The nanobody covered a mostly nonpolar surface of antibiotic biosynthesis monooxygenase from Paracoccaceae, formed by helical turns, adjoining loops and a short piece of strand. All structures and outcomes described here were computed, with designs judged at the modelled interface, and none was measured.

Target: MSTQPATITAEGAGPVLEIVTFRLLDGTDEAAFLTAAAGTEALLRERGSLVRRALVRDADGLWTDVVEWTSIEAAMAAAEAVMSHPDFAPFGAMIDPGTVTMRHAPIRWRMD

Starting nanobody: EVQLVESGGGLVQAGGSLRLSCVASGIDFDLFPGAWYRQPPGNERDWVATIVGDFERFADSVKGRFTVSRDNAKNTLYLQMNSLEPEDTATYYCWDFPNQIWGQGTLVTVSS

Co-folded model of the target and the binder:
């Protein structure tokens, strides 16, 4: 029986976590923002490579959108398709673009 | 290599107009979400305008005087500034979300 450590995957070959932090433009209604975020769900799921997503906000108003993709290639393809898509625009237009940071990190270990 | 180059700044009399350009090079896709910021002398960088798809947003201080547009064939983002006031004096920057970079800026000076 072969046991393969959960932390050993080929770099760049396995699932990645996309981590995006940002603030909203002043005067943005949170309910409207969440509605716009939900409007992106079908767009993201049609890629076939989405594993999970959570959109969170801390007490100081910093938002974090965390998305797991099956590969870095999937994440990059999704980003390209999403930013030009009409369903993204209502969501993207509420974000203060200069506050956005984005990282992609290969998952080296996780538990469910 | 990805670069953003702003141009079109200069000295202008109050009430005048300028059109700023931001040209992206080293990439094949749009500057989107596209955004303009400005940094008045001795102050923080302030958001001016955003364009995402068909959605445009403006800071209250420039609404009705500035417009934003793009030419995808030229990979260029524009800011049309009309009815300029001395308080519009600043270095103007564009922001490219996919690459998370700023340009070098173009100085606009509005004299009374």

Residues are numbered sequentially along each chain, without an antibody numbering scheme. Every mutation was made in the binder, and each variant was built on and compared with the best design so far.

Changing arginine 57 to lysine in CDR2 was predicted to diminish binding. The arginine had only grazed the target's Ala93 and Met94, yet the variant could not be placed reliably. Such light contacts did not explain the loss.

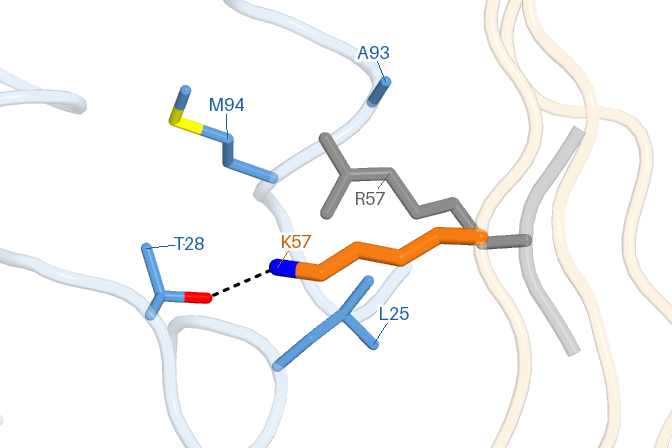
Arginine 57 to lysine near the target's Ala93 and Met94, with the old side chain gray, the new one orange and target residues blue. In every panel, a dashed line is a polar contact in that particular model; the text goes by what most predictions agree on, which may be fewer bonds.

Arginine 57 to glutamate, paired with phenylalanine 97 to tryptophan in CDR3, also diminished predicted binding. The binder's Phe97 had rested against the target's Met83, Val100 and Met102. No dependable pose emerged, and either the reversed charge or the larger ring could have been responsible.

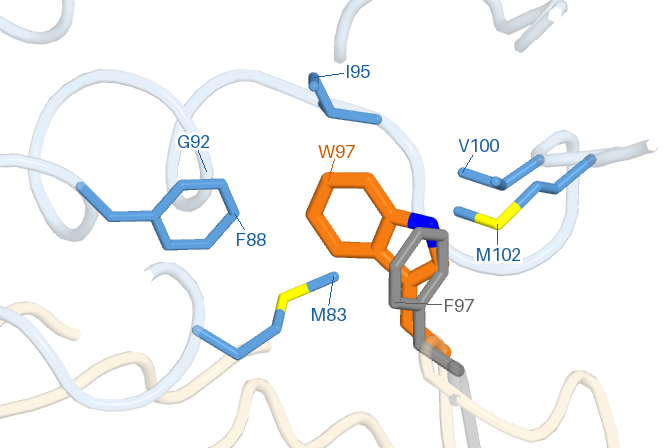
Phenylalanine 97 to tryptophan near the target's Met83, Val100 and Met102.

Glutamine 100 to phenylalanine, in CDR3, was predicted to diminish binding. The glutamine had just brushed the target's Val100. A rigid ring may have been hard to accommodate there, but the variant's placement was too uncertain to tell.

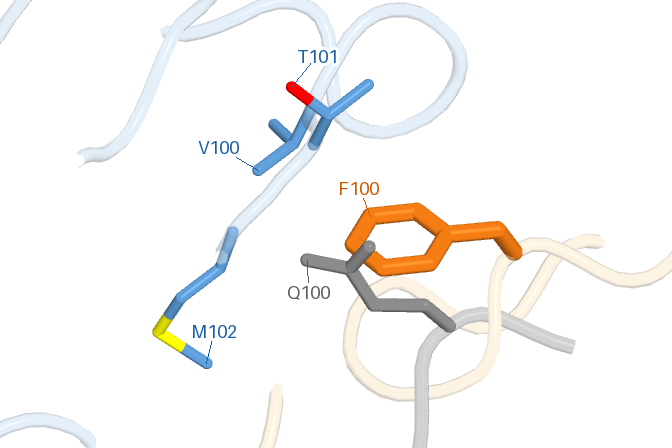
Glutamine 100 to phenylalanine beside the target's Val100, Thr101 and Met102.

Mutating phenylalanine 55 to isoleucine in CDR2 was predicted to boost binding greatly. Both side chains lay against the target's Ala89, Pro90 and Ala93, while the binder's Gln100 gained a hydrogen bond to the backbone of target Val100. These small helical residues offer a shallow surface, on which a compact, branched side chain may have let the nanobody settle better. Ile55 was carried forward.

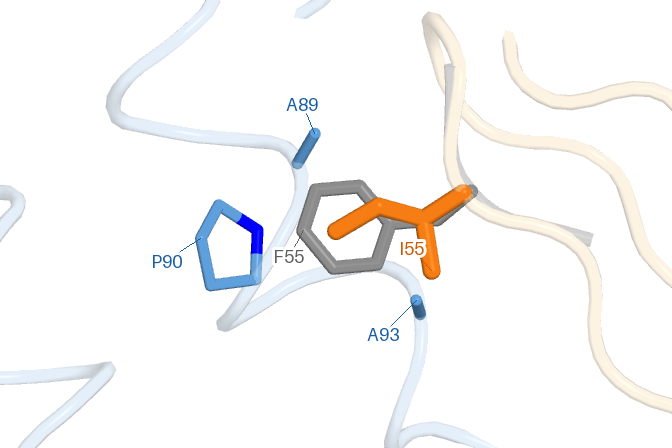
Phenylalanine 55 to isoleucine against the target's Ala89, Pro90 and Ala93.

Proline 33 to tryptophan, in CDR1, boosted predicted binding further. Proline had scarcely reached the target's Met83 and Phe88, whereas tryptophan packed against both and extended to Gly92, Ile95 and Pro97. The binder's Phe32 also picked up target His85. The broad indole ring probably covered nonpolar surface that proline had left open, and it was kept.

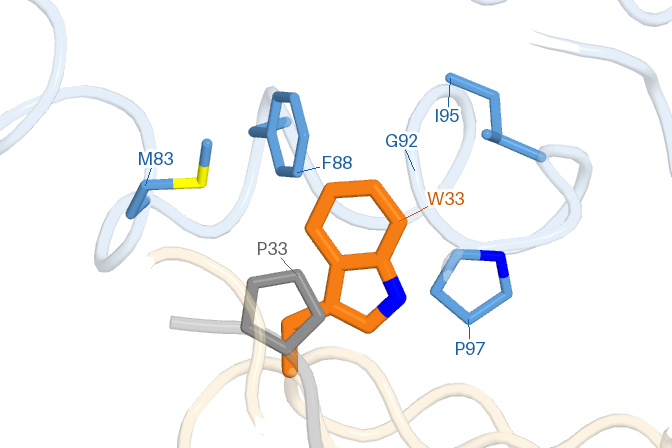
Proline 33 to tryptophan among the target's Met83, Phe88, Gly92, Ile95 and Pro97.

Tryptophan 33 to aspartate together with alanine 35 to lysine was predicted to diminish binding sharply. The pair removed the indole and replaced a CDR1 methyl group that had touched the target's Pro97. No reliable pose remained, plausibly because charged groups are costly to bury against nonpolar surface.

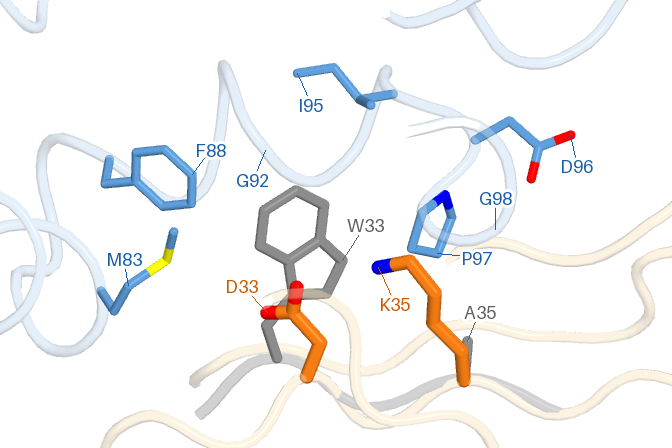
Tryptophan 33 to aspartate and alanine 35 to lysine, laid onto the earlier design's pose near the target's Phe88, Ile95 and Pro97.

With isoleucine 55 to leucine, predicted binding diminished. The target partners were still Ala89, Pro90 and Ala93, so their identity did not account for the difference. Leucine branches one carbon farther from the backbone and perhaps matched the helix less closely.

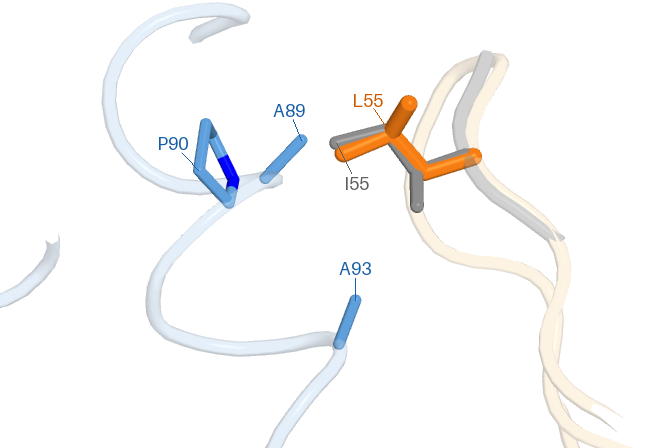
Isoleucine 55 to leucine against the target's Ala89, Pro90 and Ala93.

Phenylalanine 32 to serine in CDR1, combined with phenylalanine 97 to valine, was predicted to boost binding. Of the target's Met83, Ser84 and His85, position 32 retained only Ser84. Position 97 kept target Val100 and exchanged Met83 for Pro97. The binder's Trp33 moved its contact from target Pro97 to Val100, while its Trp47 and Thr50 both reached Pro97. Removing two rings may have allowed closer seating, although neither mutation could be credited alone. This variant became the best design so far.

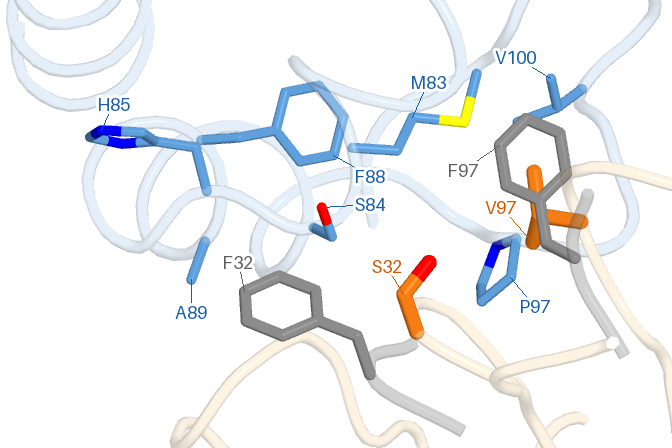
Phenylalanine 32 to serine and phenylalanine 97 to valine near the target's Met83, Ser84, His85, Pro97 and Val100.

Isoleucine 55 to methionine with valine 97 to leucine was predicted to diminish binding severely. Methionine kept the same three helical partners, but leucine held only target Val100 and lost Pro97. The binder's Trp47 also left Pro97, and target Val100 lost both its packing with binder Trp33 and its hydrogen bond with binder Gln100. One or both longer side chains may have disturbed the fit.

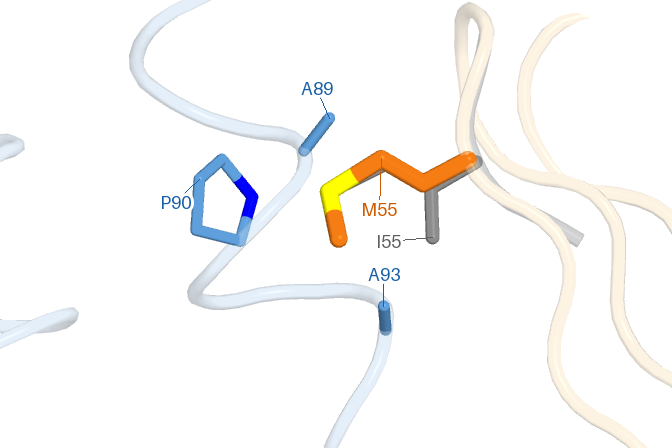
Isoleucine 55 to methionine against the target's Ala89, Pro90 and Ala93.

Lengthening valine 52 to leucine in CDR2 diminished predicted binding. Valine had nestled against the target's Phe88, Ala89 and Ala93. Leucine traded Ala93 for Gly92, and the binder's Ser32 came away from target Ser84, suggesting that the extra carbon nudged the nanobody along the helix.

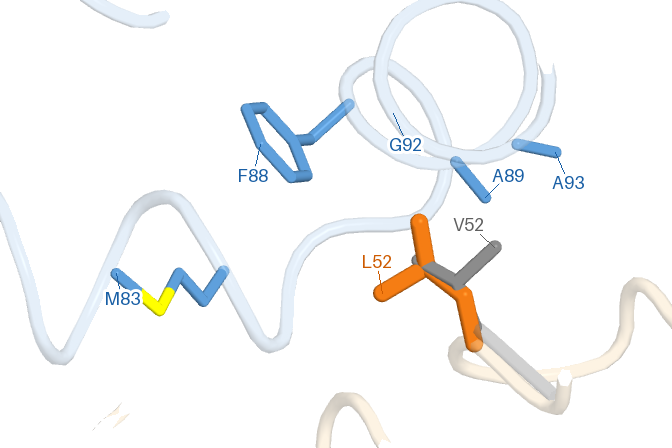
Valine 52 to leucine near the target's Phe88, Ala89, Gly92 and Ala93.

Glutamine 100 to leucine left predicted binding about the same. The hydrogen bond to the backbone of target Val100 gave way to packing against Val100 and Met102, apparently an even exchange. Glutamine stayed.

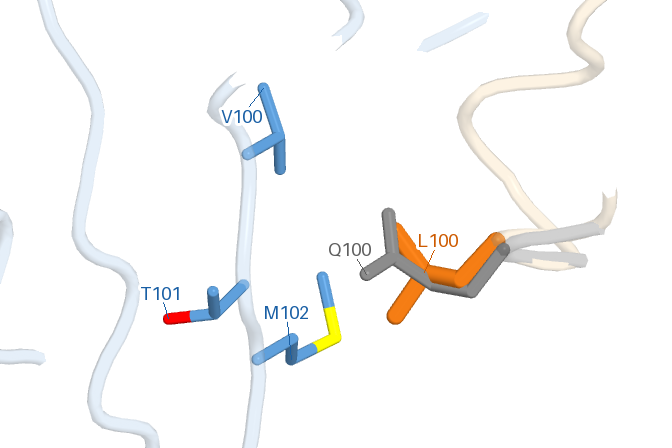
Glutamine 100 to leucine beside the target's Val100 and Met102.

A steep drop in predicted binding followed tryptophan 33 to serine with alanine 35 to valine, and the variant found no convincing pose. Serine was presumably too small to replace the ring against the target's Phe88, Gly92, Ile95 and Val100. Valine may also have crowded target Pro97, but the two effects could not be separated.

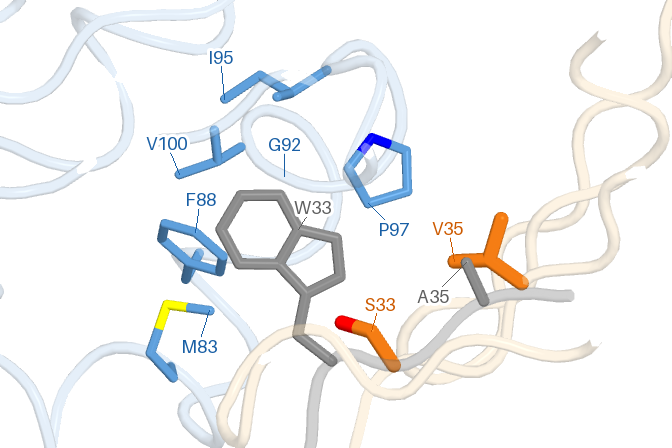
Tryptophan 33 to serine and alanine 35 to valine near the target's Phe88, Ile95, Pro97 and Val100.

Glycine 53 to aspartate with arginine 57 to histidine, both in CDR2, was predicted to diminish binding greatly. Glycine had skimmed the target's Ala89, and arginine by now packed against target Ala93 and hydrogen bonded to its backbone. The variant could not be positioned with confidence. Histidine may have lacked the reach for that bond, or aspartate may have strained a loop that relied on glycine's flexibility.

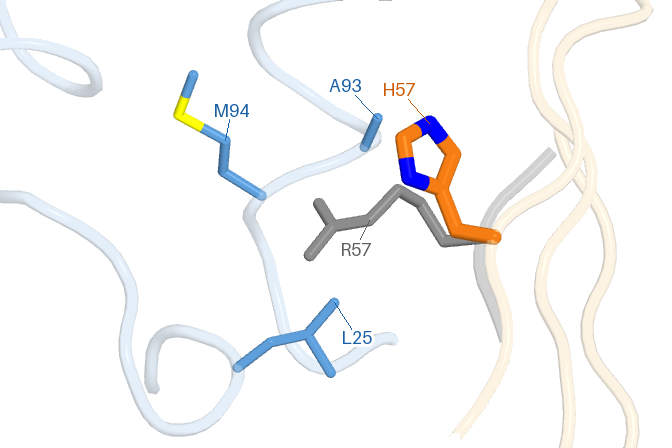
Arginine 57 to histidine, laid onto the earlier design's pose near the target's Leu25, Ala93 and Met94.

Serine 32 to aspartate with tryptophan 95 to valine made little difference to predicted binding. Aspartate still touched the target's Ser84. The CDR3 tryptophan had packed against target Pro97 and Gly98 and hydrogen bonded to the Pro97 backbone, whereas valine made no lasting contact. Neighbors seemed to compensate: the binder's Tyr37 packed against Pro97, and its Gln100 bonded to that residue's backbone and packed against target Val100. Neither mutation was retained.

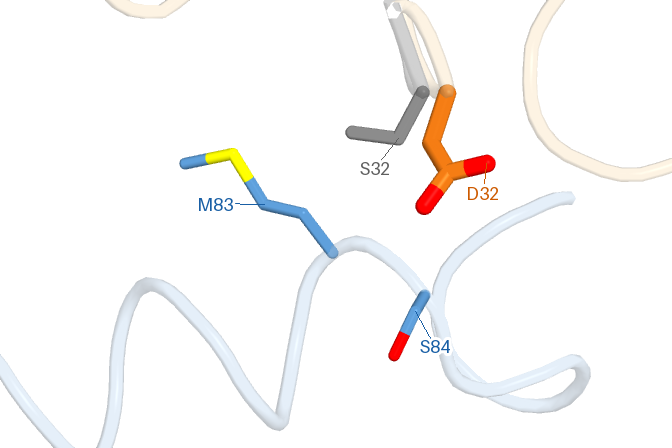
Serine 32 to aspartate beside the target's Met83 and Ser84.

Reducing valine 52 to glycine was predicted to diminish binding drastically. It removed the side chain that had met the target's Phe88, Ala89 and Ala93, and no trustworthy pose remained. Since leucine had also fared worse, this site appeared to need a side chain close to valine's size.

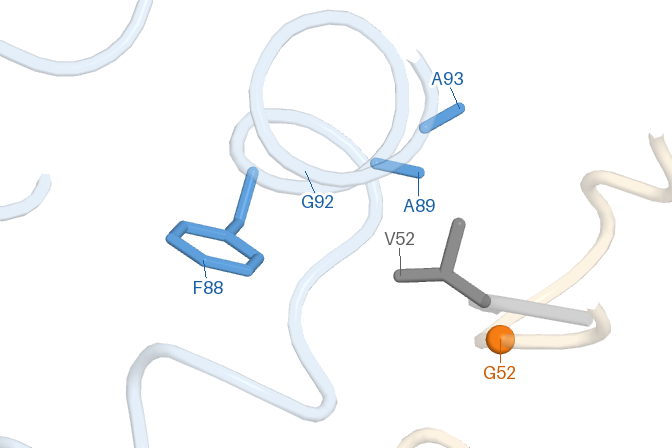
Valine 52 to glycine near the target's Phe88, Ala89 and Ala93.

Serine 32 to asparagine with alanine 35 to arginine greatly diminished predicted binding. The original residues had touched the target's Ser84 and Pro97, respectively, and the variant's placement was uncertain. A long, charged arginine in alanine's small space was the likelier cause, given that position 32 had accepted aspartate in another pairing.

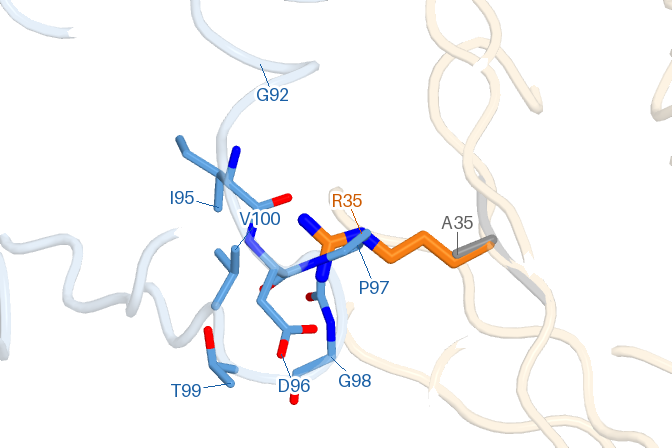
Alanine 35 to arginine, laid onto the earlier design's pose near the target's Asp96, Pro97 and Gly98.

Predicted binding was essentially unchanged by valine 97 to threonine. Threonine kept the target's Val100 but lost Pro97, as did the binder's Trp47, and binder Arg57 stopped packing against target Ala93. Threonine's valine-like shape may have been enough despite these losses. Valine stayed.

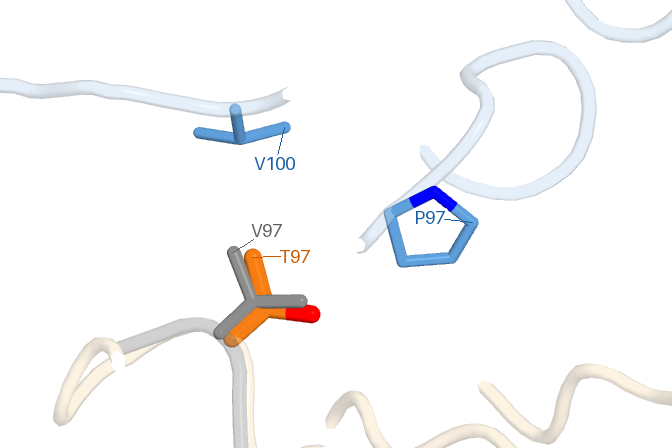
Valine 97 to threonine beside the target's Pro97 and Val100.

The best design overall carried four mutations: phenylalanine 32 to serine, proline 33 to tryptophan, phenylalanine 55 to isoleucine and phenylalanine 97 to valine. Its interface was modelled with confidence, and it was predicted to bind far better than the starting nanobody.

Final nanobody: EVQLVESGGGLVQAGGSLRLSCVASGIDFDLSWGAWYRQPPGNERDWVATIVGDIERFADSVKGRFTVSRDNAKNTLYLQMNSLEPEDTATYYCWDVPNQIWGQGTLVTVSS

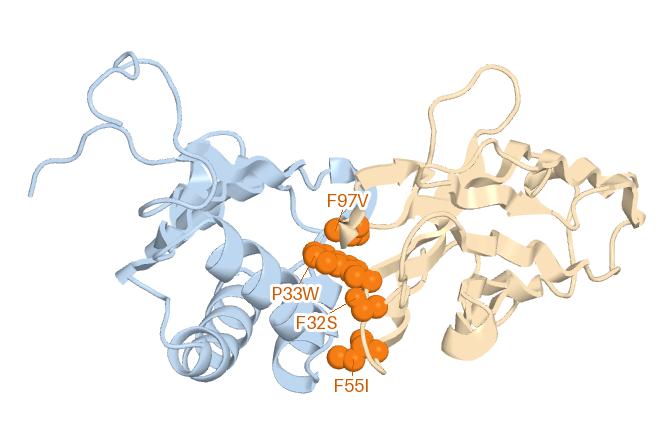
The final complex, with the target pale blue, the binder pale orange and side chains that differ from the start as orange spheres.

The predictions favored nonpolar side chains closely sized to each site. These were a broad tryptophan at binder position 33 over the target's Phe88, Gly92, Ile95 and Val100, and compact Val52 and Ile55 against the target's helix from Phe88 to Ala93. Small residues at binder positions 32 and 97 did well together. The favored design also kept binder Ala35 against target Pro97, along with hydrogen bonds from binder Tyr37 to target Asp96 and Gly98 and from binder Arg57 to the Ala93 backbone. Binder positions 95 and 100 were more forgiving, although phenylalanine at 100 fared poorly.

The predictions disfavored resizing binder Val52, placing phenylalanine or leucine at 55 and replacing Arg57. They also counted against shrinking Trp33 or enlarging Ala35, though those mutations were tested only in pairs.